The target was the GrdX protein from Fusobacteriaceae.

Target sequence: MKYIIITNNHKVFNFYKETDEVFYLDKQNLQNVLNTVQENIHQGHNLLSDPILYNLENSKNPFKSILISKERFLDNSSSEEMIEGAIHISKKIHPLDVDSLNEEILEEFRFIDLNLLTDSIKQLHHK

Starting binder sequence: SDQRHFIRLVKLFIRGLKMAQNEAENATDDKEELIIIYKYLYQYAEMELDTIAGYINSMGNDKESRRNKKELRALAREIRRLRDMYKRKTEALQ

Predicted complex (target, then binder):
Amino acid sequence: MKYIIITNNHKVFNFYKETDEVFYLDKQNLQNVLNTVQENIHQGHNLLSDPILYNLENSKNPFKSILISKERFLDNSSSEEMIEGAIHISKKIHPLDVDSLNEEILEEFRFIDLNLLTDSIKQLHHK
Amino acid sequence: SDQRHFIRLVKLFIRGLKMAQNEAENATDDKEELIIIYKYLYQYAEMELDTIAGYINSMGNDKESRRNKKELRALAREIRRLRDMYKRKTEALQ
Repeated sequence: MKYIIITNNHKVFNFYKETDEVFYLDKQNLQNVLNTVQENIHQGHNLLSDPILYNLENSKNPFKSILISKERFLDNSSSEEMIEGAIHISKKIHPLDVDSLNEEILEEFRFIDLNLLTDSIKQLHHK
Repeated sequence: SDQRHFIRLVKLFIRGLKMAQNEAENATDDKEELIIIYKYLYQYAEMELDTIAGYINSMGNDKESRRNKKELRALAREIRRLRDMYKRKTEALQ
């Protein structure tokens, strides 16, 4: 399946920009990423990866990368339900402020997010 | 191994569903918010079941793969149980 990456993580952008379509949301937070995904789902795109569940277990990580379908669909109601729920859950998460963290910690968080995205892409190839 | 890594991710997924359910049930008595969250958990469980089925279909039939398929099928049964529970909880609130 063809996909688009929506991310606030420059490590994801730099890693995938030459091989994939990446919408990089520079200096934007988790809520901005989720709202951007919802805007695309309103246009008929499908959600292809976990929008928030990992962030419940790792609530401090300020970086998020999400896969959406490149194609649009007439009935994507399951994606609408998933992103709506994710946005409600996100109000209970308080990621750390990027400006409050040293670069070593930021790089660790960026790497974790990149690995999760890479796993999600691999999982798509099994469908 | 790649298969053991995928199994770990499925276990993390199950833990995440249970955490999200517990937090929602403890934090709110707002029926409409609970419906939104239970519908999300239902749909996300559906997505993961499709992913697991695709992964199993891609696996070989060597001894290690057969063992790992058995474990993945057991995890999928737990996810189906959770999915069906979220559907019932949604229906009970309507």

Every structure here was computed, and every binding outcome was inferred from those models rather than measured.

## Mutant 1: K39N and S58H

Making K39N and S58H in the binder's second helix gave a poorer predicted binder than the starting design. K39 had packed against target E81, and the shorter, neutral asparagine hydrogen-bonded to it instead. Position 58 made the opposite trade, exchanging a hydrogen bond to target H126 for packing. Removing a positive charge beside E81 may have hurt, but the two replacements could not be judged separately. The starting design remained the current lead.

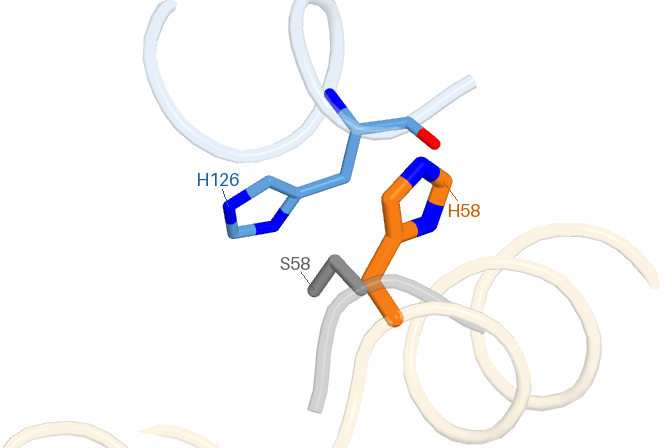
S58H beside target H126, with the old side chain in gray, the new one in orange and the target residue in blue. Only one of the repeated predictions is pictured each time, with dashes for its possible hydrogen bonds; the discussion ignores those that don't recur across predictions.

## Mutant 2: D2E

D2E, at the beginning of the first helix, left predicted binding essentially unchanged. D2 had no consistent contact with the target, and the longer glutamate only grazed target H126. Keeping the same charge at the fringe of the interface probably altered little, and the replacement was not kept.

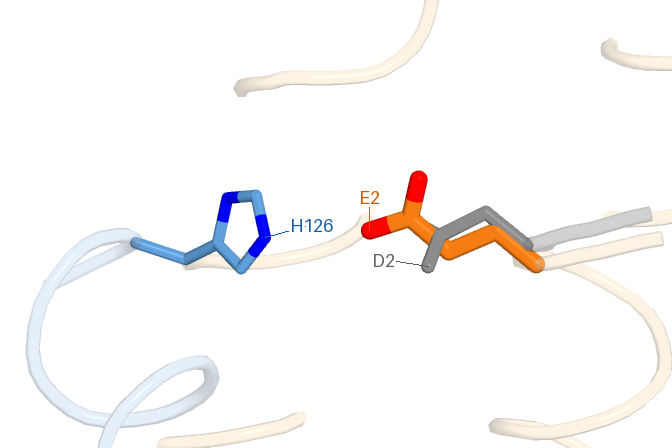
D2E shown with target H126.

## Mutant 3: I36K and K39Y

The second-helix pair I36K and K39Y was expected to reduce affinity. I36 had rested against target E84 and H88, whereas lysine found no lasting partner. Y39 still packed against target E81, but nearby binder residues lost contacts, including that of Y40 with target P51. The loss of isoleucine's nonpolar packing was a plausible cause, though K39Y could have contributed. Both were dropped.

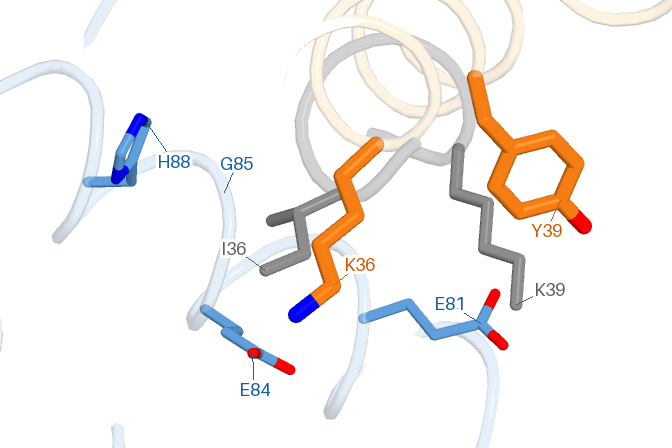
I36K and K39Y with target E81, E84, G85 and H88.

## Mutant 4: H5R and F13V

With H5R and F13V in the first helix, the modelled interaction got much stronger. The hydrogen bond from H5 to target D119 became a salt bridge, a natural role for the long, positively charged arginine. F13 had packed against target L53, which the smaller valine only brushed. Better charge pairing, relief of crowding or both could have been responsible. This mutant became the current lead, carrying both replacements forward.

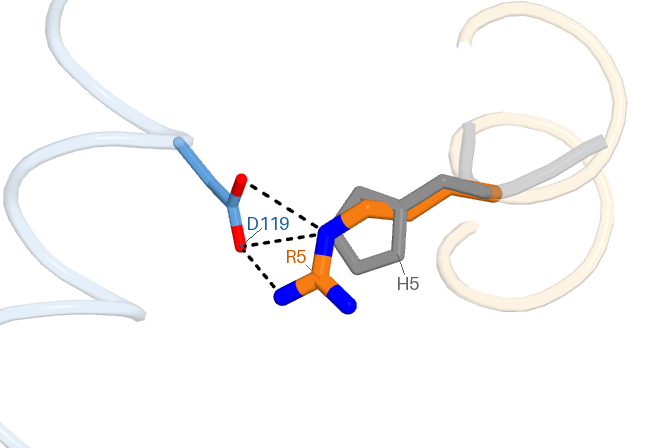
H5R shown with target D119.

## Mutant 5: Y44G

Predicted binding was far weaker after Y44G in the second helix. The tyrosine had covered target D50, L53 and M82, while glycine kept only a faint contact with M82. Removing the ring probably left a gap over a largely hydrophobic patch, and glycine also tends to destabilize helices. Contacts shifted along both binder helices as well, and the current lead kept Y44.

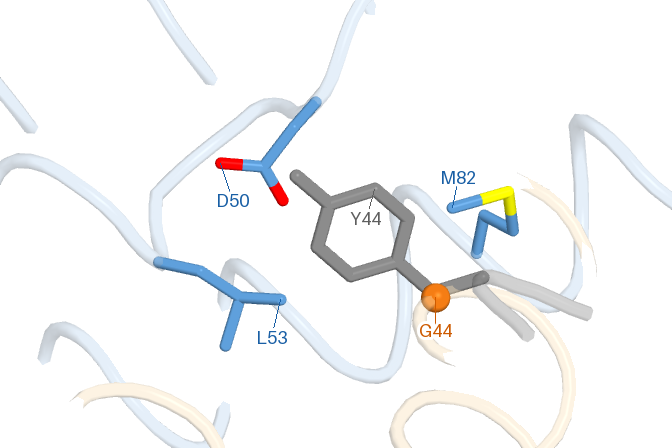
Y44G with target D50, L53 and M82.

## Mutant 6: L17N

L17N, in the first helix, produced a poorer predicted binder and was set aside. Leucine had packed against target L53, but asparagine hardly reached it. A polar amide is a poor partner for a leucine side chain, so the likely cost was lost hydrophobic contact.

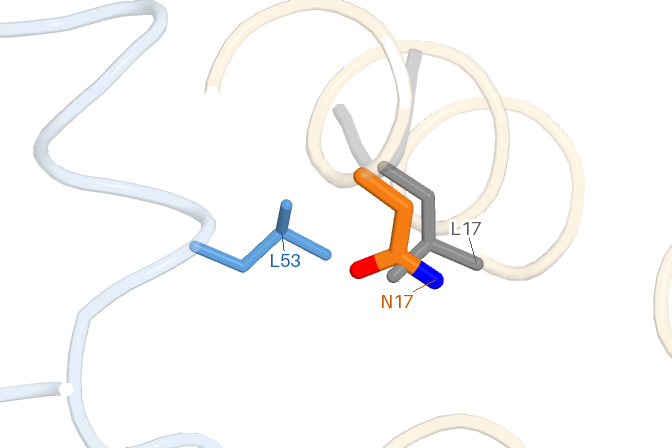
L17N beside target L53.

## Mutant 7: I37V and Y55Q

Combining I37V and Y55Q in the second helix made no appreciable difference to the modelled interaction. I37 had packed against target I89, and valine only skimmed I89 and H88. Glutamine likewise kept just a trace of the contact between Y55 and target H126.

Elsewhere, binder E33 lost its salt bridge to target K92, while binder Y40 gained a hydrogen bond to the backbone of target L53. Either the gain offset the losses or these contacts mattered little. Neither replacement was retained.

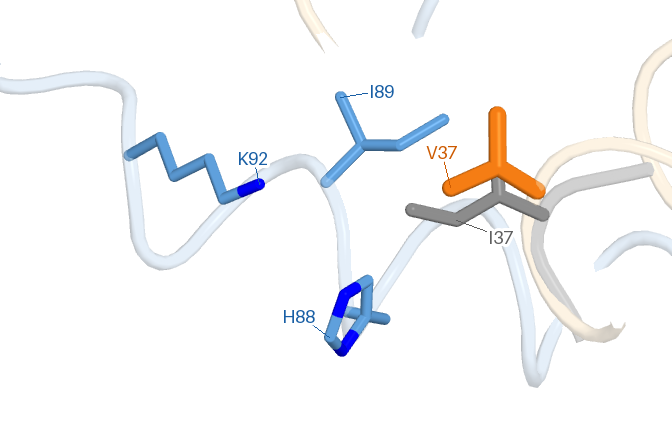
I37V with target H88, I89 and K92.

## Mutant 8: E33Q and Y55N

E33Q and Y55N, toward opposite ends of the second helix, were expected to reduce affinity sharply. E33 had packed against target H88 and formed a salt bridge with target K92, whereas neutral glutamine merely grazed H88. N55 still lay against target H126 and added a hydrogen bond to target Q123.

The lost charge was an obvious suspect, but the same salt bridge had disappeared in mutant 7 without an overall penalty. The contacts therefore did not fully explain so large a drop. The current lead stayed as it was.

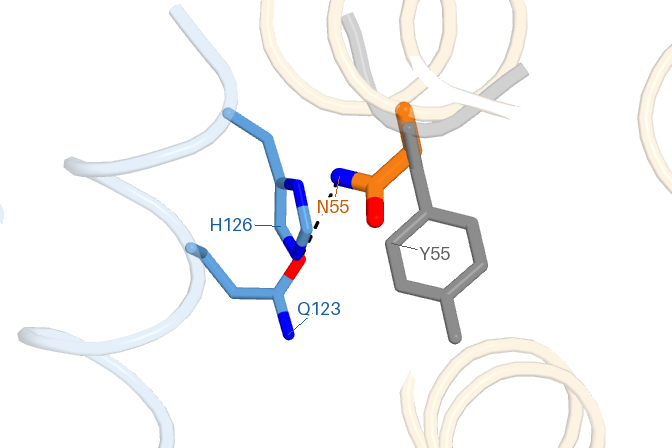
Y55N with target Q123 and H126.

## Mutant 9: F6Q and R15E

The first-helix replacements F6Q and R15E made the modelled interaction much weaker. F6 had leaned on target Q123, and glutamine made no stable contact in its place. R15E removed a salt bridge to target E57 and put a negative charge near that acidic residue. Charge repulsion and lost aromatic packing were both reasonable explanations, and this pair could not distinguish them. Neither went forward.

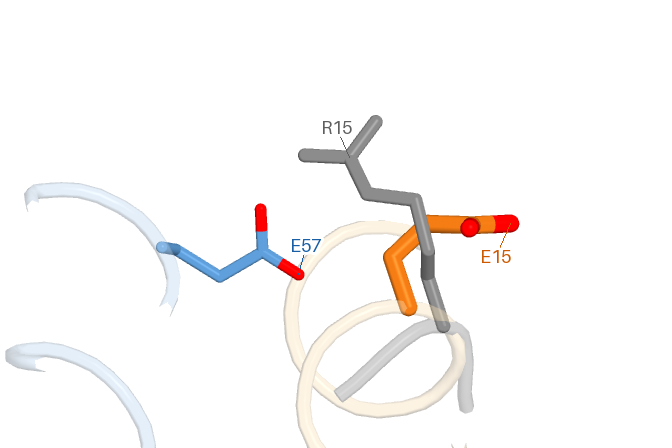
R15E beside target E57.

## Mutant 10: Y40N

Y40N, in the second helix, gave a far poorer predicted binder. Tyrosine had sat against target P51, I52, M82, G85 and I89, a broad nonpolar surface. With asparagine, the binder could not be placed reliably on the target, so there were no new contacts to interpret. A small polar side chain presumably suited that surface badly, and the replacement was discarded.

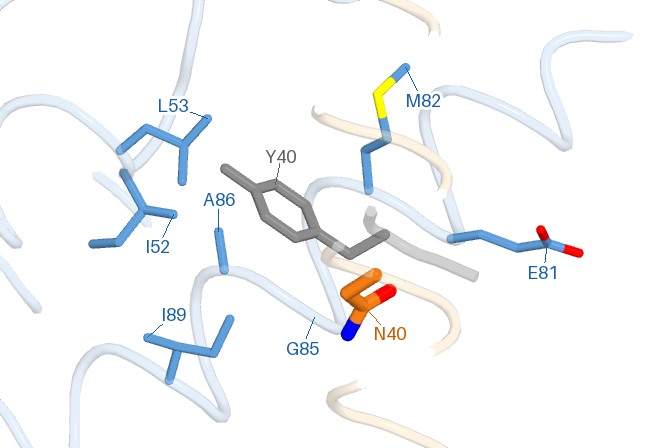
Y40N with target I52, L53, E81, M82, G85, A86 and I89.

## Mutant 11: R5N

Predicted binding weakened with R5N in the first helix. The salt bridge to target D119 gave way to a marginal contact, probably because asparagine had neither the reach nor the charge of arginine. This single replacement supported a role for R5, which stayed in the current lead.

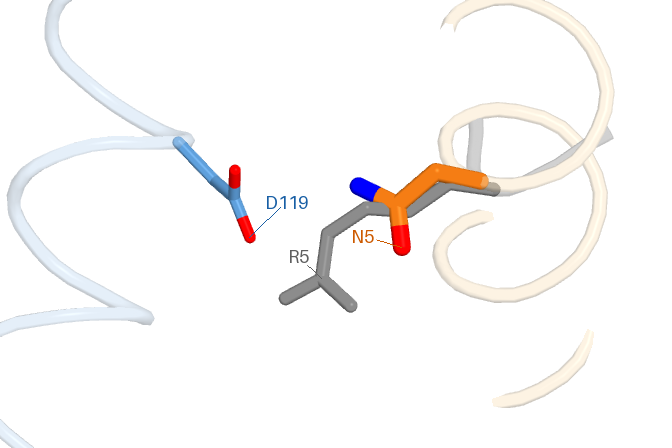
R5N shown with target D119.

## Mutant 12: G16F and Q43D

G16F in the first helix, together with Q43D in the second, was expected to reduce affinity greatly. G16 had lightly touched target L53 and E57, while Q43 had packed against target S78 and M82 and hydrogen-bonded to target E81. The mutant had no trustworthy bound arrangement, leaving the cause uncertain. Phenylalanine may have been too bulky for the space at position 16, or aspartate may have been repelled by E81. Both were left behind.

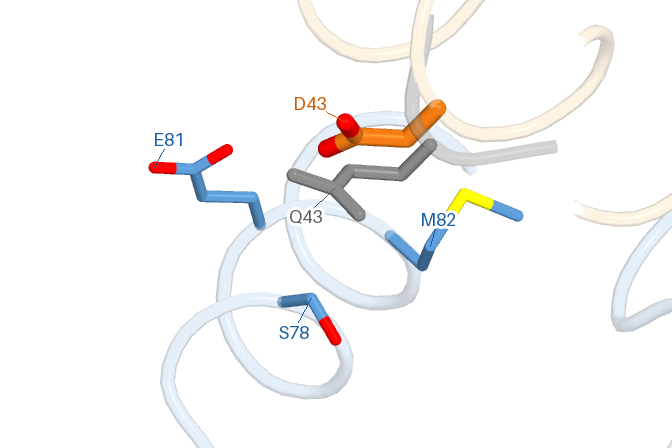
Q43D with target S78, E81 and M82.

## Mutant 13: E23L and Q43H

Pairing E23L in the first helix with Q43H in the second yielded a better predicted binder. E23 had scarcely touched target L56, whereas leucine packed against target K92, whose side chain has a long nonpolar stem. H43 preserved glutamine's contacts with target S78 and M82 and its hydrogen bond to target E81, and also packed against E81. Nearby, binder K39 switched from packing against E81 to forming a salt bridge with it.

Any of these changes could have helped, so neither replacement earned the credit alone. Both entered the current lead.

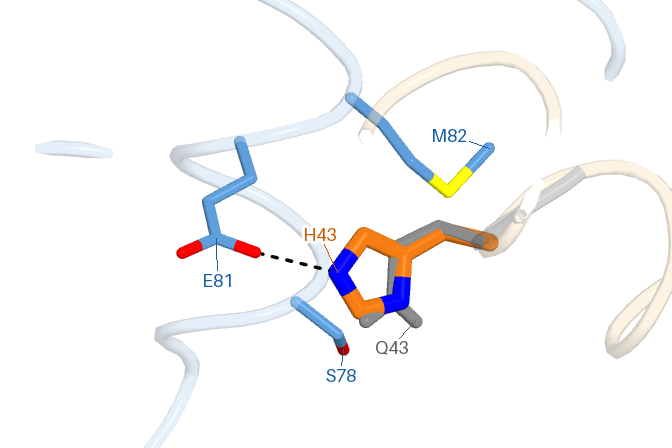
Q43H with target S78, E81 and M82.

## Mutant 14: V13F

V13F restored the starting residue in the first helix, and the modelled interaction got weaker. In the current lead, valine packed against target L53, and phenylalanine did the same. Binder L9 even gained a backbone hydrogen bond with target Y54, so the contacts did not explain the decline. The larger ring may simply have fitted less comfortably. V13 stayed, and the result suggested that F13V had contributed to the gain in mutant 4.

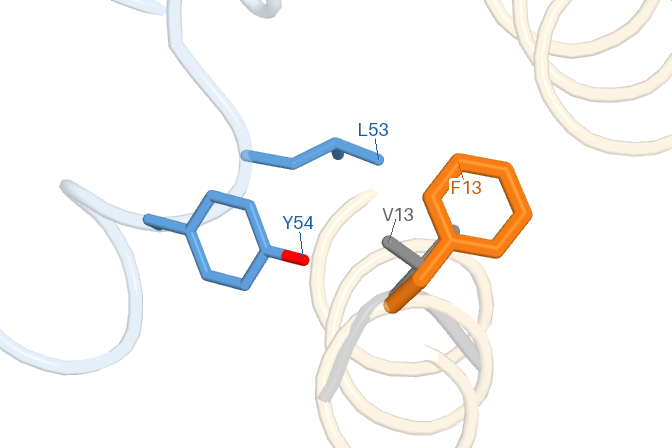
V13F with target L53 and Y54.

## Mutant 15: A27T

Expected affinity held about level with A27T in the first helix. Alanine had only just reached target K92, and threonine formed a hydrogen bond to it. Such a bond may add little when water can satisfy both partners just as well. The replacement was not adopted.

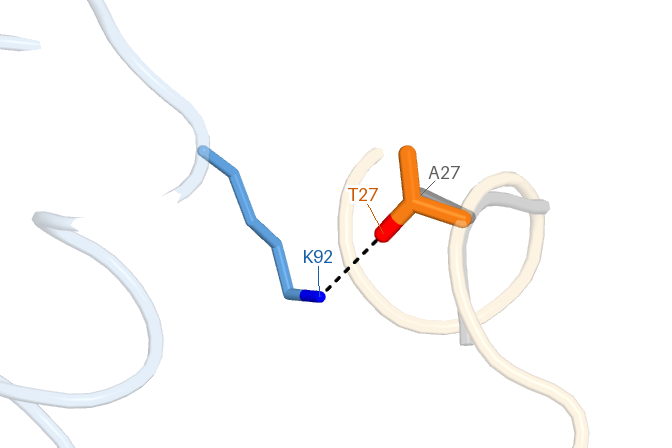
A27T beside target K92.

## Mutant 16: Y40L

Y40L, in the second helix, was expected to enhance affinity. Tyrosine had contacted target P51, I52, L53, M82, G85 and I89, while leucine packed only against M82 and G85. Meanwhile, binder Y44 picked up target P51, binder K39 added packing against target E81, and binder I37 lost its packing against target H88.

The smaller footprint did not itself explain the gain. Read alongside Y40N, it suggested that the site needed hydrophobic character, and that leucine supplied this while letting its neighbors settle better. This mutant became the current lead.

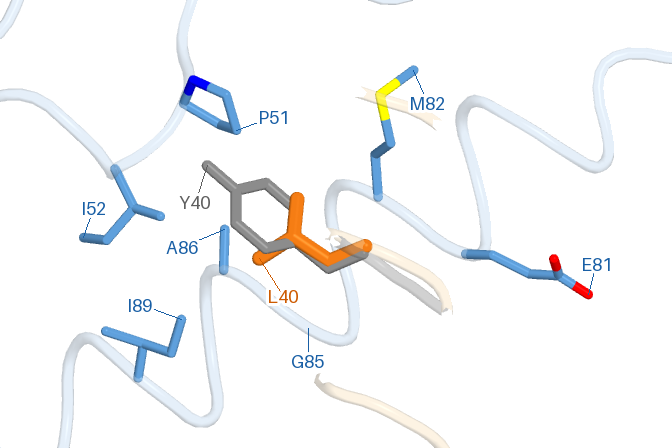
Y40L with target P51, I52, E81, M82, G85, A86 and I89.

## The final design and what the predictions favored

Mutant 16 was the best design overall and a far better predicted binder than the start. It carried H5R, F13V, E23L, Y40L and Q43H.

Final binder sequence: SDQRRFIRLVKLVIRGLKMAQNLAENATDDKEELIIIYKLLYHYAEMELDTIAGYINSMGNDKESRRNKKELRALAREIRRLRDMYKRKTEALQ

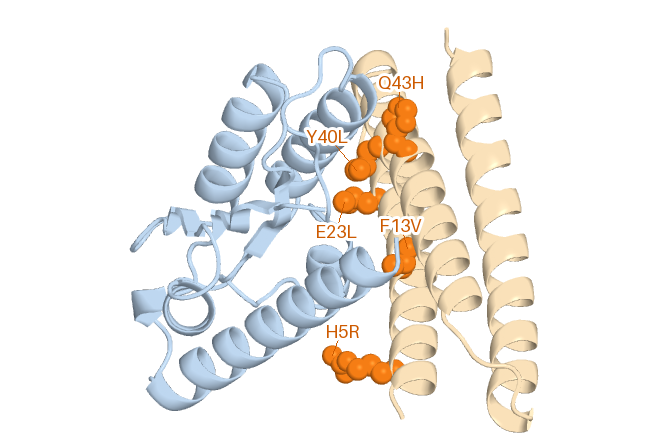
The whole final complex, with the target in pale blue, the binder in pale orange and the side chains that differ from the start as orange spheres.

The predictions favored a hydrophobic center over target L53 and M82, supplied by binder L17, L40, Y44 and M47. Fit appeared to matter more than bulk: valine beat phenylalanine at position 13 and leucine beat tyrosine at position 40, yet stripping away the side chain of Y44 was very costly.

Around that center, the models favored positive charges facing the target's acidic residues, with binder R5 at target D119, R15 at E57 and K39 at E81. Only R5 among these was tested alone. Binder L23 against target K92 and binder H43 against target E81 were favored as a pair. Binder F6, E33 and I36 also seemed worth keeping, on the less direct evidence of double mutants, while the replacements at positions 2 and 27 made little difference.

The predictions argued against asparagine at binder positions 5, 17 and 40, glycine at 44 and phenylalanine at 13. More tentatively, they disfavored bulk at position 16 and acidic side chains at 15 and 43, where the target already presented a glutamate.